# Antibody variants against an acidic face of a Rieske domain

The site on this Rieske domain-containing protein posed a problem of mixed chemistry. Its loops and strands presented several carboxylates, interspersed with basic side chains and a few exposed nonpolar ones. Charged groups are costly to strip of water, so a binder covering them generally has to offer polar partners in return.

Target sequence: MDFKKRNWVRVALSVEELGIDEKQVIEADADGKMVCIGKYDGNLFAFAQKCPHAGGFFKEGIIDNAGNVLCPRHRYKFCVKNGRNVSGEGYYLKHWPVEVREEGVFVGLEAGGWKLF

Starting antibody Fv: VH: EVQLLESGGGLVQPGGSLRLSCAASGFTLSSYNMSWVRQAPGKGLEWVSSIRRGRGKTYYADSVKGRFTISRDNSKNTLYLQMNSLRAEDTAVYYCARINGPVGKRPYDIDVWGQGTTVTVSS VL: QAVLTQPASLSASPGASASLTCTLRSGLNVGKYGIYWYQQKPGSPPQYLLRYVSDSEKQQGSGVPSRFSGSKDASANAGILLISGLQSEDEADYYCMILHSGRLVFGGGTKLTVL

Predicted structure:
């Protein structure tokens, strides 16, 4: 049994429709939930809009050469791959996997409702 | 009944400013992505600006970026377009537009259009 | 270079069919986009007609007759609006639209004349 099933939500029909460039961060609507999507080293990552510190928001920002996104207010850095606060302030950025499928670009939100029981 | 009603158009000199308003009724404006779309006389449709539901991230066509500002007042259920540094090529009918976004699949159809308000930029 | 190209005009007879094309520029693939269609009559705002992705993924606008349908021609890199059983009230301007790079992009429009 897989108790960590995800609720996969399509955010675009294609990478081309989404239109994200390398190291770009954009916002996407994942079935009513606003998330950030970033492109780094050819891969897509999803993470929370809001910096887990005092409410800074990630804008159309930049992912640096090491794969970190910066909070524009406080310069806190978070790895887009795993949400770790790489600048050492002890916070964690909520993140979700992204899959590019034939049917579109999907974000894997946490799901409680699709457990096999 | 769902409606969008634009106002604030008029005649203005190049370099001038106008603020367009779009009063929404029959729905909560902040629950939808909203856009301004314009149509110059005898020309086709051109997307101008969008504001996303919720937090209100804003987007602009390159032709208006830095001159126009989309905003909304949720307490008045009203969308705005502040237009500064107006140019002759900004002459158009400006439509307020609601973007539909049903759960699961994401059509981006514009399902409600206002009647439009005319902006004429002329010396 | 326009992202979407539509012919400026098209004529067809009452009761016939009209096939309106919306061609994506070189470098874009029609298979990667939903194609949205709008009708605009003189003096009125546009109205949503339909969206086409595939035969299994399409949406008719509210109240839009089934004689309006969408398709794609992959070899022409184009979305297609088919209007069958043409009626005089179908005389209008027709615009296609895609979501491209997170932005709404319209074609130049086709004026359909029913003679």
């Amino acid at each position: 049994m897989d108790f960590k099933k995800r609720n996969w939500v399509r955010v675009a029909l294609s990478v081309e429709e989404l239109g994200i460039d390398e190291k770009q961060v954009i916002e996407a609507d994942a079935d009513g939930k606003m998330v950030c999507i970033g492109k780094y080293d050819g891969n897509l990552f999803a993470f929370a809009q809001k910096c887990p510190h005092a409410g800074g928001f990630f804008k159309e920002g930049i992912i640096d050469n090491a794969g970190n996104v910066l909070c524009p207010r406080h310069r806190y850095k978070f790895c887009v791959k795993n949400g770790r606060n790489v600048s050492g302030e002890g916070y964690y950025l909520k993140h979700w996997p992204v899959e590019v499928r034939e049917e579109g670009v999907f974000v894997g939100l946490e799901a409680g409702g699709w457990k096999l029981f | 009944e769902v409606q969008l009603l634009e106002s604030g158009g008029g005649l203005v000199q190049p370099g001038g400013s106008l603020r367009l308003s779009c009063a929404a009724s029959g729905f909560t404006l902040s629950s939808y992505n909203m856009s301004w779309v314009r149509q110059a006389p005898g020309k086709g449709l051109e997307w101008v600006s969008s504001i996303r539901r919720g937090r209100g991230k804003t987007y602009y066509a390159d032709s208006v970026k830095g001159r126009f500002t989309i905003s909304r007042d949720n307490s008045k259920n009203t969308l705005y377009l502040q237009m500064n540094s107006l140019r002759a090529e900004d002459t158009a009918v400006y439509y307020c537009a609601r973007i539909n976004g049903p759960v699961g699949k994401r059509p981006y159809d514009i399902d409600v259009w206002g009647q439009g308000t005319t902006v004429t930029v002329s010396s | 270079q326009a992202v979407l190209t539509q012919p400026a005009s098209l004529s067809a007879s009452p009761g016939a069919s009209a096939s309106l094309t919306c061609t994506l520029r070189s470098g874009l693939n029609v298979g990667k986009y939903g194609i949205y269609w709008y009708q605009q009559k003189p003096g009125s705002p546009p109205q949503y007609l339909l969206r086409y992705v595939s035969d299994s993924e399409k949406q008719q606008g509210s109240g839009v007759p089934s004689r309006f349908s969408g398709s794609k021609d992959a070899s022409a890199n184009a979305g297609i609006l088919l209007i069958s059983g043409l009626q005089s009230e179908d005389e209008a301007d027709y615009y296609c639209m895609i979501l491209h790079s997170g932005r709404l992009v319209f074609g130049g429009g086709t004026k359909l004349t029913v003679l």

All structures and binding effects here were computed rather than measured, and they may be mistaken. Binder residues carry the prefix H: (heavy chain) or L: (light chain), while target residues have none. Numbering runs sequentially along each chain, not by an antibody scheme. Each trial was compared with the parent sequence, meaning the best design up to that point.

In the starting model, H:Arg53 formed a salt bridge with Asp29, while H:Arg52 and H:Arg55 rested against Met34 and Phe57. The light chain met the loop running from Leu13 to Glu17, and L:Glu57 paired with Arg10.

## The heavy-chain loops and the light-chain contact around Glu17

Trial 1 set H:Arg53Asn, H:Val103Lys and H:Lys105Trp against the parent sequence, and predicted binding was indistinguishable. H:Asn53 gave up the Asp29 salt bridge and the contact with Gly32, and H:Lys103 lost a marginal contact with Asp31. H:Trp105 settled against Ala12, where the lysine had no lasting partner. Gains and losses may have cancelled, and the substitutions were not kept.

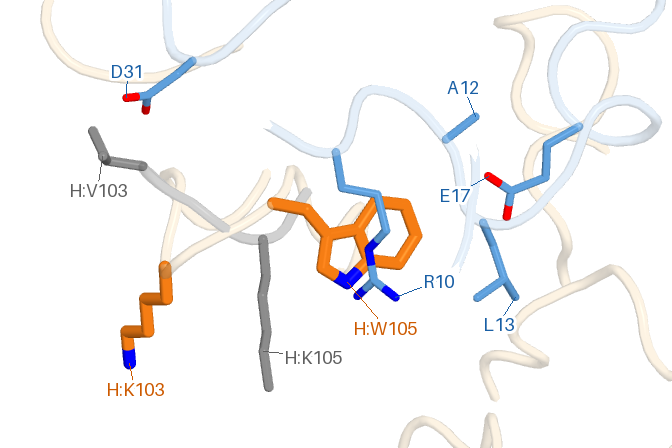
H:Lys105Trp and H:Val103Lys are shown with old side chains in gray, new ones in orange, and target residues including Ala12 and Asp31 in blue. The close-ups each come from a single predicted structure, whose polar contacts are dashed; a bond that most other predictions lack is treated as absent in the text.

Following L:Gly34His in trial 2, predicted binding was reduced. This CDR-L1 glycine had grazed Leu13 and Glu17, and the variant could not be placed reliably on the target. There may have been too little room for an imidazole ring, and glycine was retained.

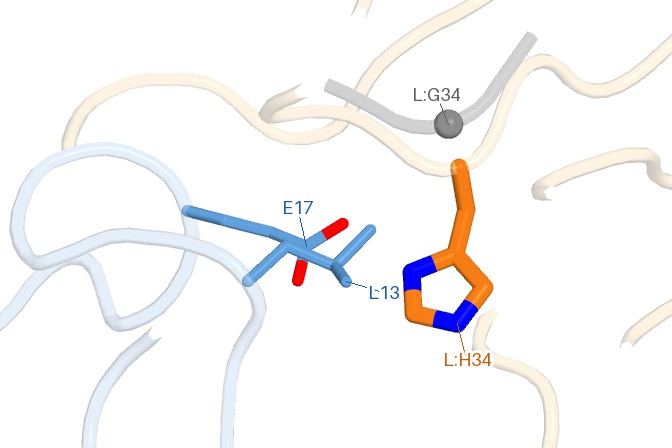
L:Gly34His is shown with target Leu13 and Glu17.

Trial 3 combined H:Arg53Gly, H:Gly104Ser and L:Ser101Gly, and the binder was predicted to hold the target more tightly. H:Gly53 lost the arginine's contacts with Asp29 and Gly32. In CDR-H3, however, H:Ser104 lay against Asp29 and made a backbone hydrogen bond to it, where glycine had only brushed Asp31. In CDR-L3, L:Gly101 moved its main-chain hydrogen bond from Glu17 to Glu16. L:Lys32 gained a salt bridge to Glu16, while L:Tyr33 eased away from both glutamates. No single substitution could be credited, and all three entered the parent sequence.

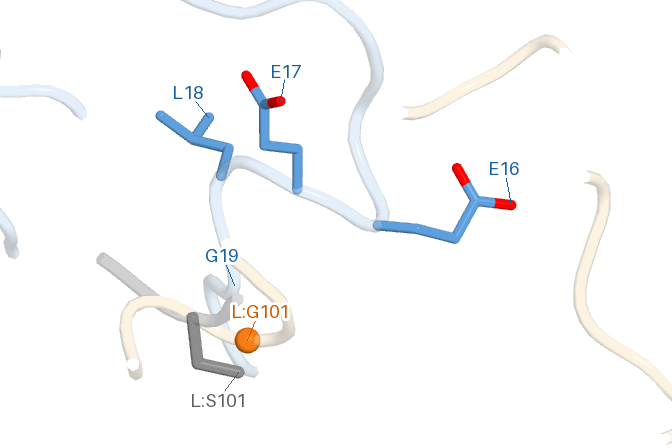
L:Ser101Gly is shown with the target loop from Glu16 to Gly19.

Trial 4, L:Tyr33Trp, gave a binder expected to be far looser than the parent sequence. The tyrosine had only skimmed Leu13, Glu16 and Glu17, and the variant had no dependable binding mode. Such light contacts did not explain so large a loss, although the bigger indole may have fitted poorly. Tyrosine stayed.

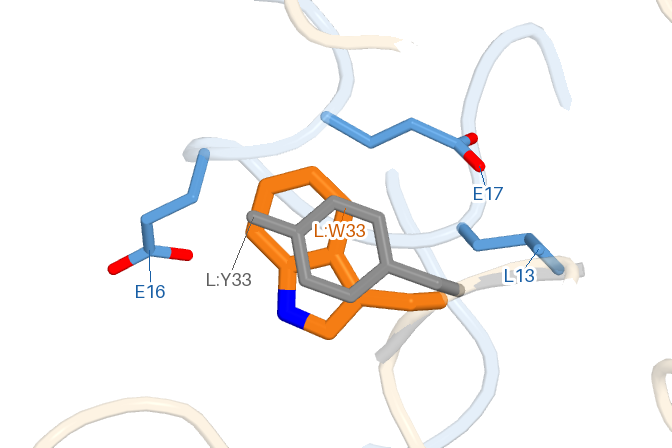
L:Tyr33Trp is shown with target Leu13, Glu16 and Glu17.

## CDR-H2 near Phe57 and CDR-L2 near Arg10

In trial 5, the H:Arg55Ser variant showed essentially unchanged predicted binding. Arginine had leaned on Phe57 and Lys59, bringing two positive charges close together. Serine kept the Phe57 contact, hydrogen-bonded to Glu27 and made a backbone hydrogen bond to Lys59. Nearby, H:Arg52 gained a salt bridge to Glu27 and H:Lys57 engaged Lys59. The added contacts brought no clear benefit, so the parent sequence stood.

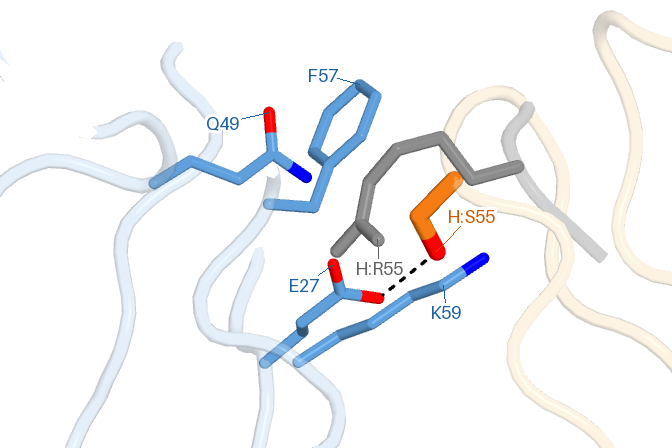
H:Arg55Ser is shown with target Glu27, Gln49, Phe57 and Lys59.

After L:Glu57Asn in trial 6, computed binding fell sharply. The glutamate had formed a salt bridge with Arg10, and without it no convincing complex emerged. A shorter, neutral amide probably could not replace that charge pair. The substitution was dropped.

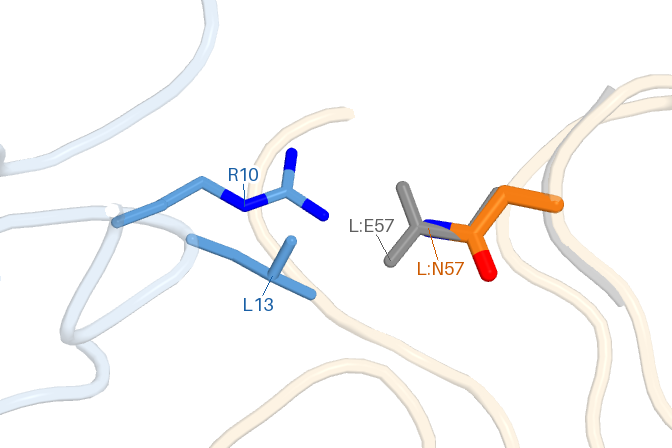
L:Glu57Asn is laid onto the earlier design's pose, with target Arg10 and Leu13.

## The Glu16 loop and the Phe57 patch

With L:His100Tyr in trial 7, the binder was predicted to hold the target much more loosely. The CDR-L3 histidine had made only a glancing contact with Glu16, and the variant's placement was uncertain. The contacts left the loss unexplained, and histidine was kept.

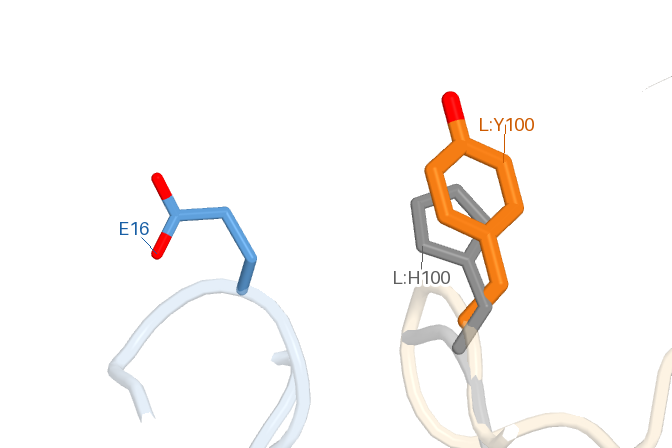
L:His100Tyr is laid onto the earlier design's pose, with target Glu16.

Trial 8, L:Tyr33Arg, was modelled as far looser than the parent sequence. A positive charge might seem suited to Glu16 and Glu17, which the tyrosine bordered, but no reliable complex formed. Together with the tryptophan result, this suggested a need for tyrosine's particular size and shape. Arginine was not adopted.

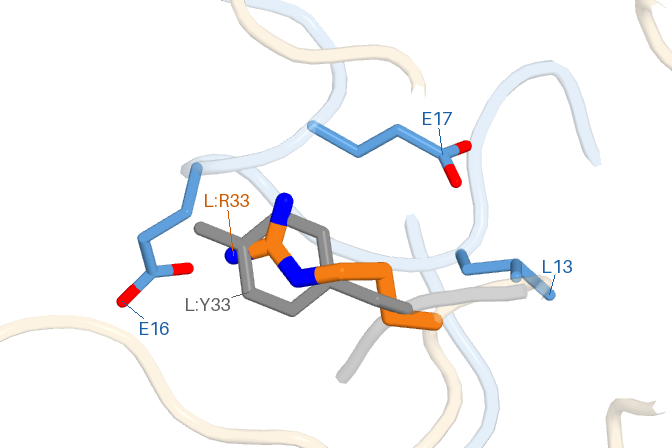
L:Tyr33Arg is laid onto the earlier design's pose, with target Leu13, Glu16 and Glu17.

In trial 9, the variant carrying H:Arg55Leu, L:Tyr33Val and L:Glu57Asp showed greatly reduced predicted binding. The replaced residues had faced Phe57 and Lys59, the Glu16 loop, and Arg10, respectively, and no trustworthy new contacts could be assigned. Aspartate kept the charge but may have lacked the reach, although any of the three could have been responsible. None was kept.

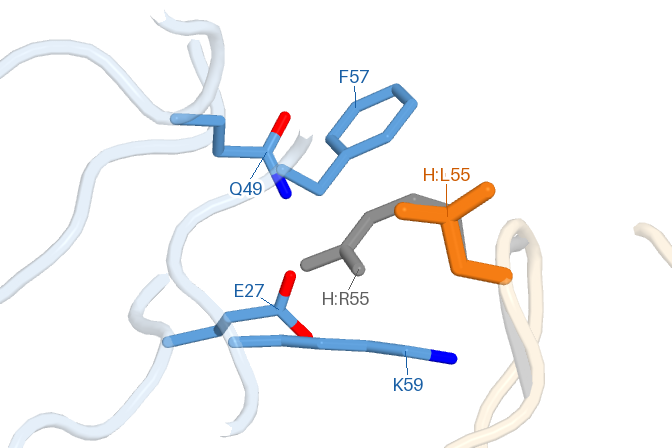
H:Arg55Leu is laid onto the earlier design's pose, with target Glu27, Phe57 and Lys59.

Trial 10 compared L:Lys32Arg with the parent sequence and found their computed binding about equal. Arginine preserved the packing and backbone hydrogen bond at Ser14 but lost the salt bridge to Glu16, which therefore seemed dispensable. Lysine remained.

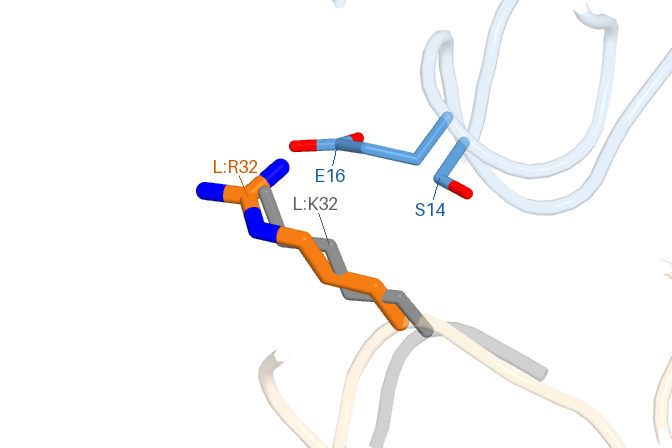
L:Lys32Arg is shown with target Ser14 and Glu16.

Following H:Arg55Asn in trial 11, predicted binding was greatly reduced. The substitution removed the arginine that had lain against Phe57 and Lys59, and no well-defined complex resulted. Since serine had been tolerated, loss of charge alone was an unlikely cause, and the amide's shape may have mattered. It was discarded.

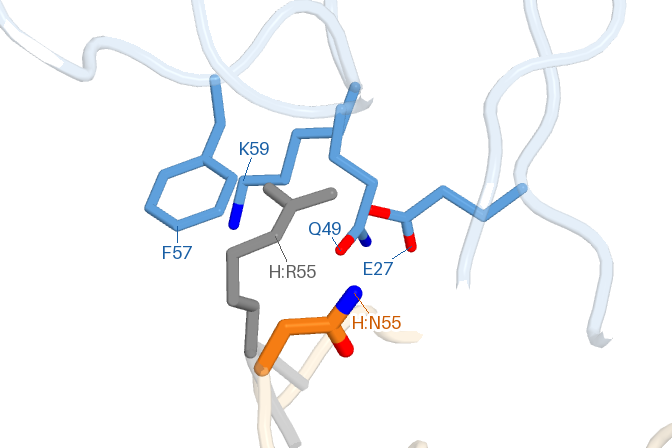
H:Arg55Asn is laid onto the earlier design's pose, with target Glu27, Phe57 and Lys59.

With L:Gly101His in trial 12, the binder was predicted to bind much like the parent sequence. Histidine kept the main-chain hydrogen bond with Glu16 and added contact with Gly19, while L:Lys32 lost its salt bridge. The position apparently had room for a side chain, but with no net gain glycine stayed.

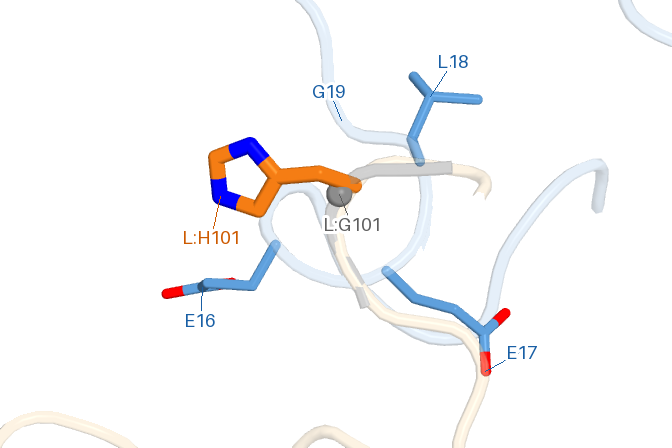
L:Gly101His is shown with the target loop from Glu16 to Gly19.

## CDR-H2 along Glu27 and Asp29

Trial 13, H:Gly53Arg, gave a binder expected to be tighter than the parent sequence. Glycine had made no lasting contact, whereas the restored arginine formed a salt bridge with Asp29, hydrogen-bonded to the Gly32 backbone and lay against Gly32 and Met34. Its charged tip and long stem plausibly suited an acid flanked by nonpolar surface. Elsewhere, H:Lys57 gained a backbone hydrogen bond to Glu27, L:Tyr33 closed on Glu17, and the CDR-L3 hydrogen bonds rearranged. The substitution was carried forward, and it implied that the gain in trial 3 had come from one or both of the other changes.

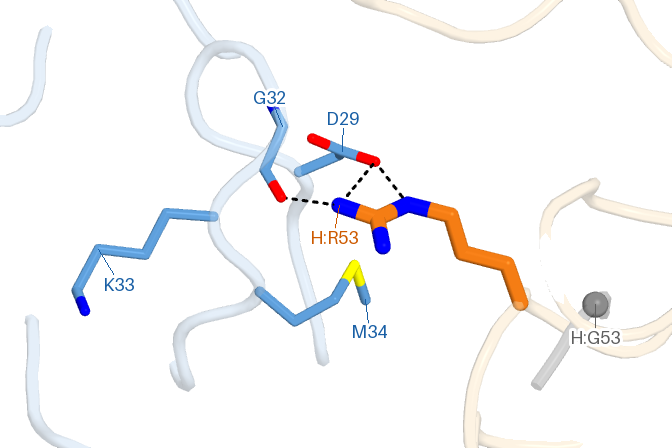
H:Gly53Arg is shown with target Asp29, Gly32, Lys33 and Met34.

In trial 14, H:Arg55Ser on this new parent sequence showed improved predicted binding. Serine retained the arginine's Phe57 contact and backbone hydrogen bond to Lys59, and added a hydrogen bond to Glu27. L:Gly101 and L:Gly102 regained main-chain bonds with Glu16 and Glu17, respectively, while other hydrogen bonds from H:Lys57 and CDR-L3 lapsed. The same substitution had been neutral in trial 5, so its benefit appeared to depend on H:Arg53. Serine joined the parent sequence.

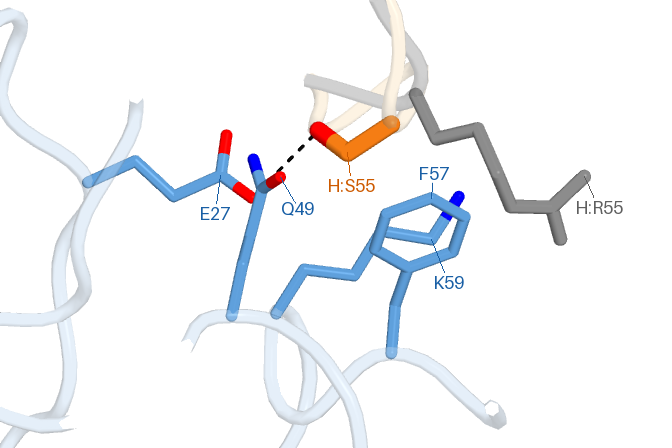
H:Arg55Ser is shown with target Glu27, Gln49, Phe57 and Lys59.

Trial 15 set H:Gly56Gln against the parent sequence, and its modelled binding was inferior. Both residues only grazed Lys59, so direct contacts did not explain the decline. H:Arg53 gained contact with Gly32, but L:Arg51 came near the like charge of Arg10. The loop may have needed glycine's backbone freedom, and glutamine was not kept.

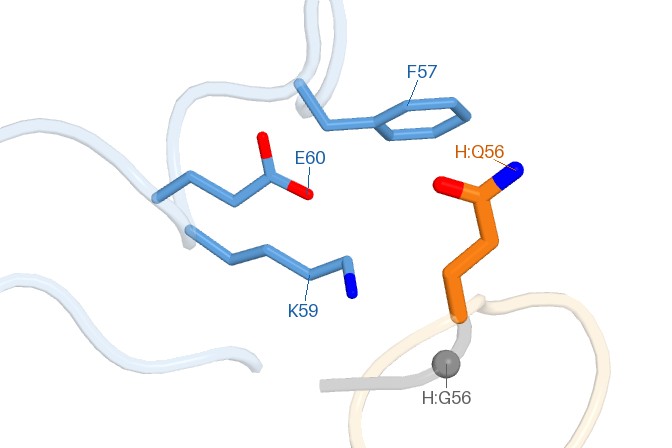
H:Gly56Gln is shown with target Phe57, Lys59 and Glu60.

## Polar partners for Arg10, Glu16 and Glu27

Following H:Arg52Ser, L:Glu57Gln and L:Gly101Lys in trial 16, predicted binding dropped steeply. H:Ser52 hydrogen-bonded to Glu27, where arginine had only brushed Glu27 and Met34. L:Gln57 reduced the Arg10 salt bridge to a hydrogen bond, and L:Lys101 traded its main-chain bond with Glu16 for contact with Gly19. Glu16 also lost its salt bridge with L:Lys32 and its packing with L:Tyr33. A cost from neutralizing L:Glu57 would agree with trial 6, but it was not isolated here. All three substitutions were discarded.

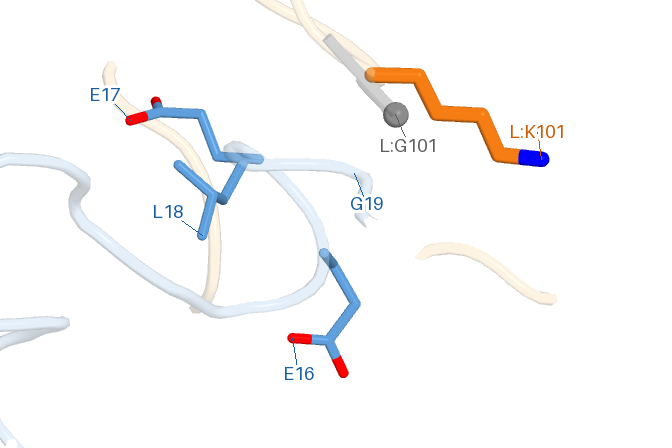
L:Gly101Lys is shown with the target loop from Glu16 to Gly19.

With H:Ser55Asp in trial 17, the binder was predicted to hold the target far more loosely. Serine had engaged Glu27, Phe57 and Lys59, whereas the variant found no credible position on the target. Replacing a hydroxyl donor with a carboxylate probably repelled Glu27. The similarly shaped but neutral asparagine had also fared badly, so fit may have mattered as well. Serine was retained.

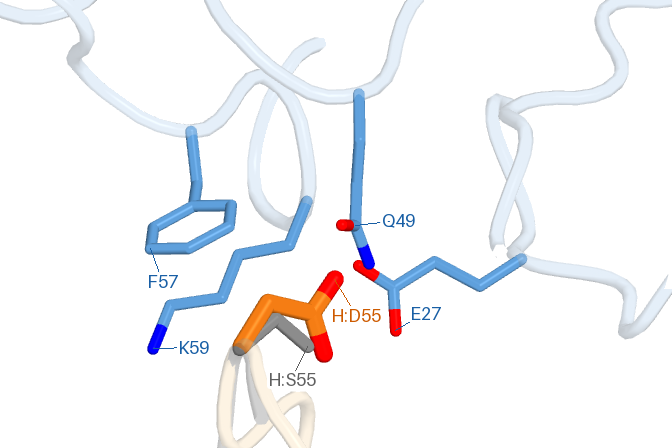
H:Ser55Asp is laid onto the earlier design's pose, with target Glu27, Phe57 and Lys59.

## The whole interface

The best design overall was that of trial 14: VH: EVQLLESGGGLVQPGGSLRLSCAASGFTLSSYNMSWVRQAPGKGLEWVSSIRRGSGKTYYADSVKGRFTISRDNSKNTLYLQMNSLRAEDTAVYYCARINGPVSKRPYDIDVWGQGTTVTVSS VL: QAVLTQPASLSASPGASASLTCTLRSGLNVGKYGIYWYQQKPGSPPQYLLRYVSDSEKQQGSGVPSRFSGSKDASANAGILLISGLQSEDEADYYCMILHGGRLVFGGGTKLTVL

It differed from the start by H:Arg55Ser, H:Gly104Ser and L:Ser101Gly, with H:Arg53 having been removed and then restored. Its predicted binding was far better than that of the start, and its interface was modelled with moderate confidence.

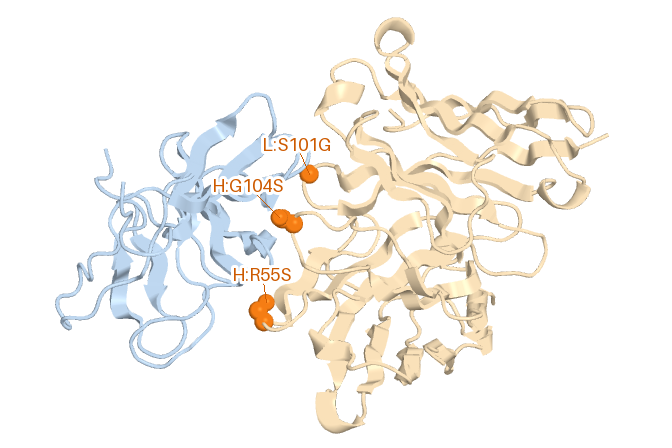
The whole final complex is shown with the target in pale blue, the binder in pale orange, and side chains that differ from the start as orange spheres.

The predictions favored a binder with two complementary charges: arginine at H:53 for Asp29 and glutamate at L:57 for Arg10. With that arginine present, they preferred a small hydroxyl side chain at H:55, bonding to Glu27 beside Phe57. The Glu16 loop was held by the CDR-L3 main chain, with glycine or histidine acceptable at L:101, and by a tyrosine ring at L:33. Either lysine or arginine served at L:32 against Ser14. H:Lys57, L:Val53 and L:Leu99 also contacted the target but were never varied.

The predictions disfavored asparagine or aspartate at H:55, loss of the acid at L:57, and tryptophan or arginine at L:33. They also argued against treating a light contact as spare room, since the larger residues tried at L:Gly34, H:Gly56 and L:His100 all weakened computed binding.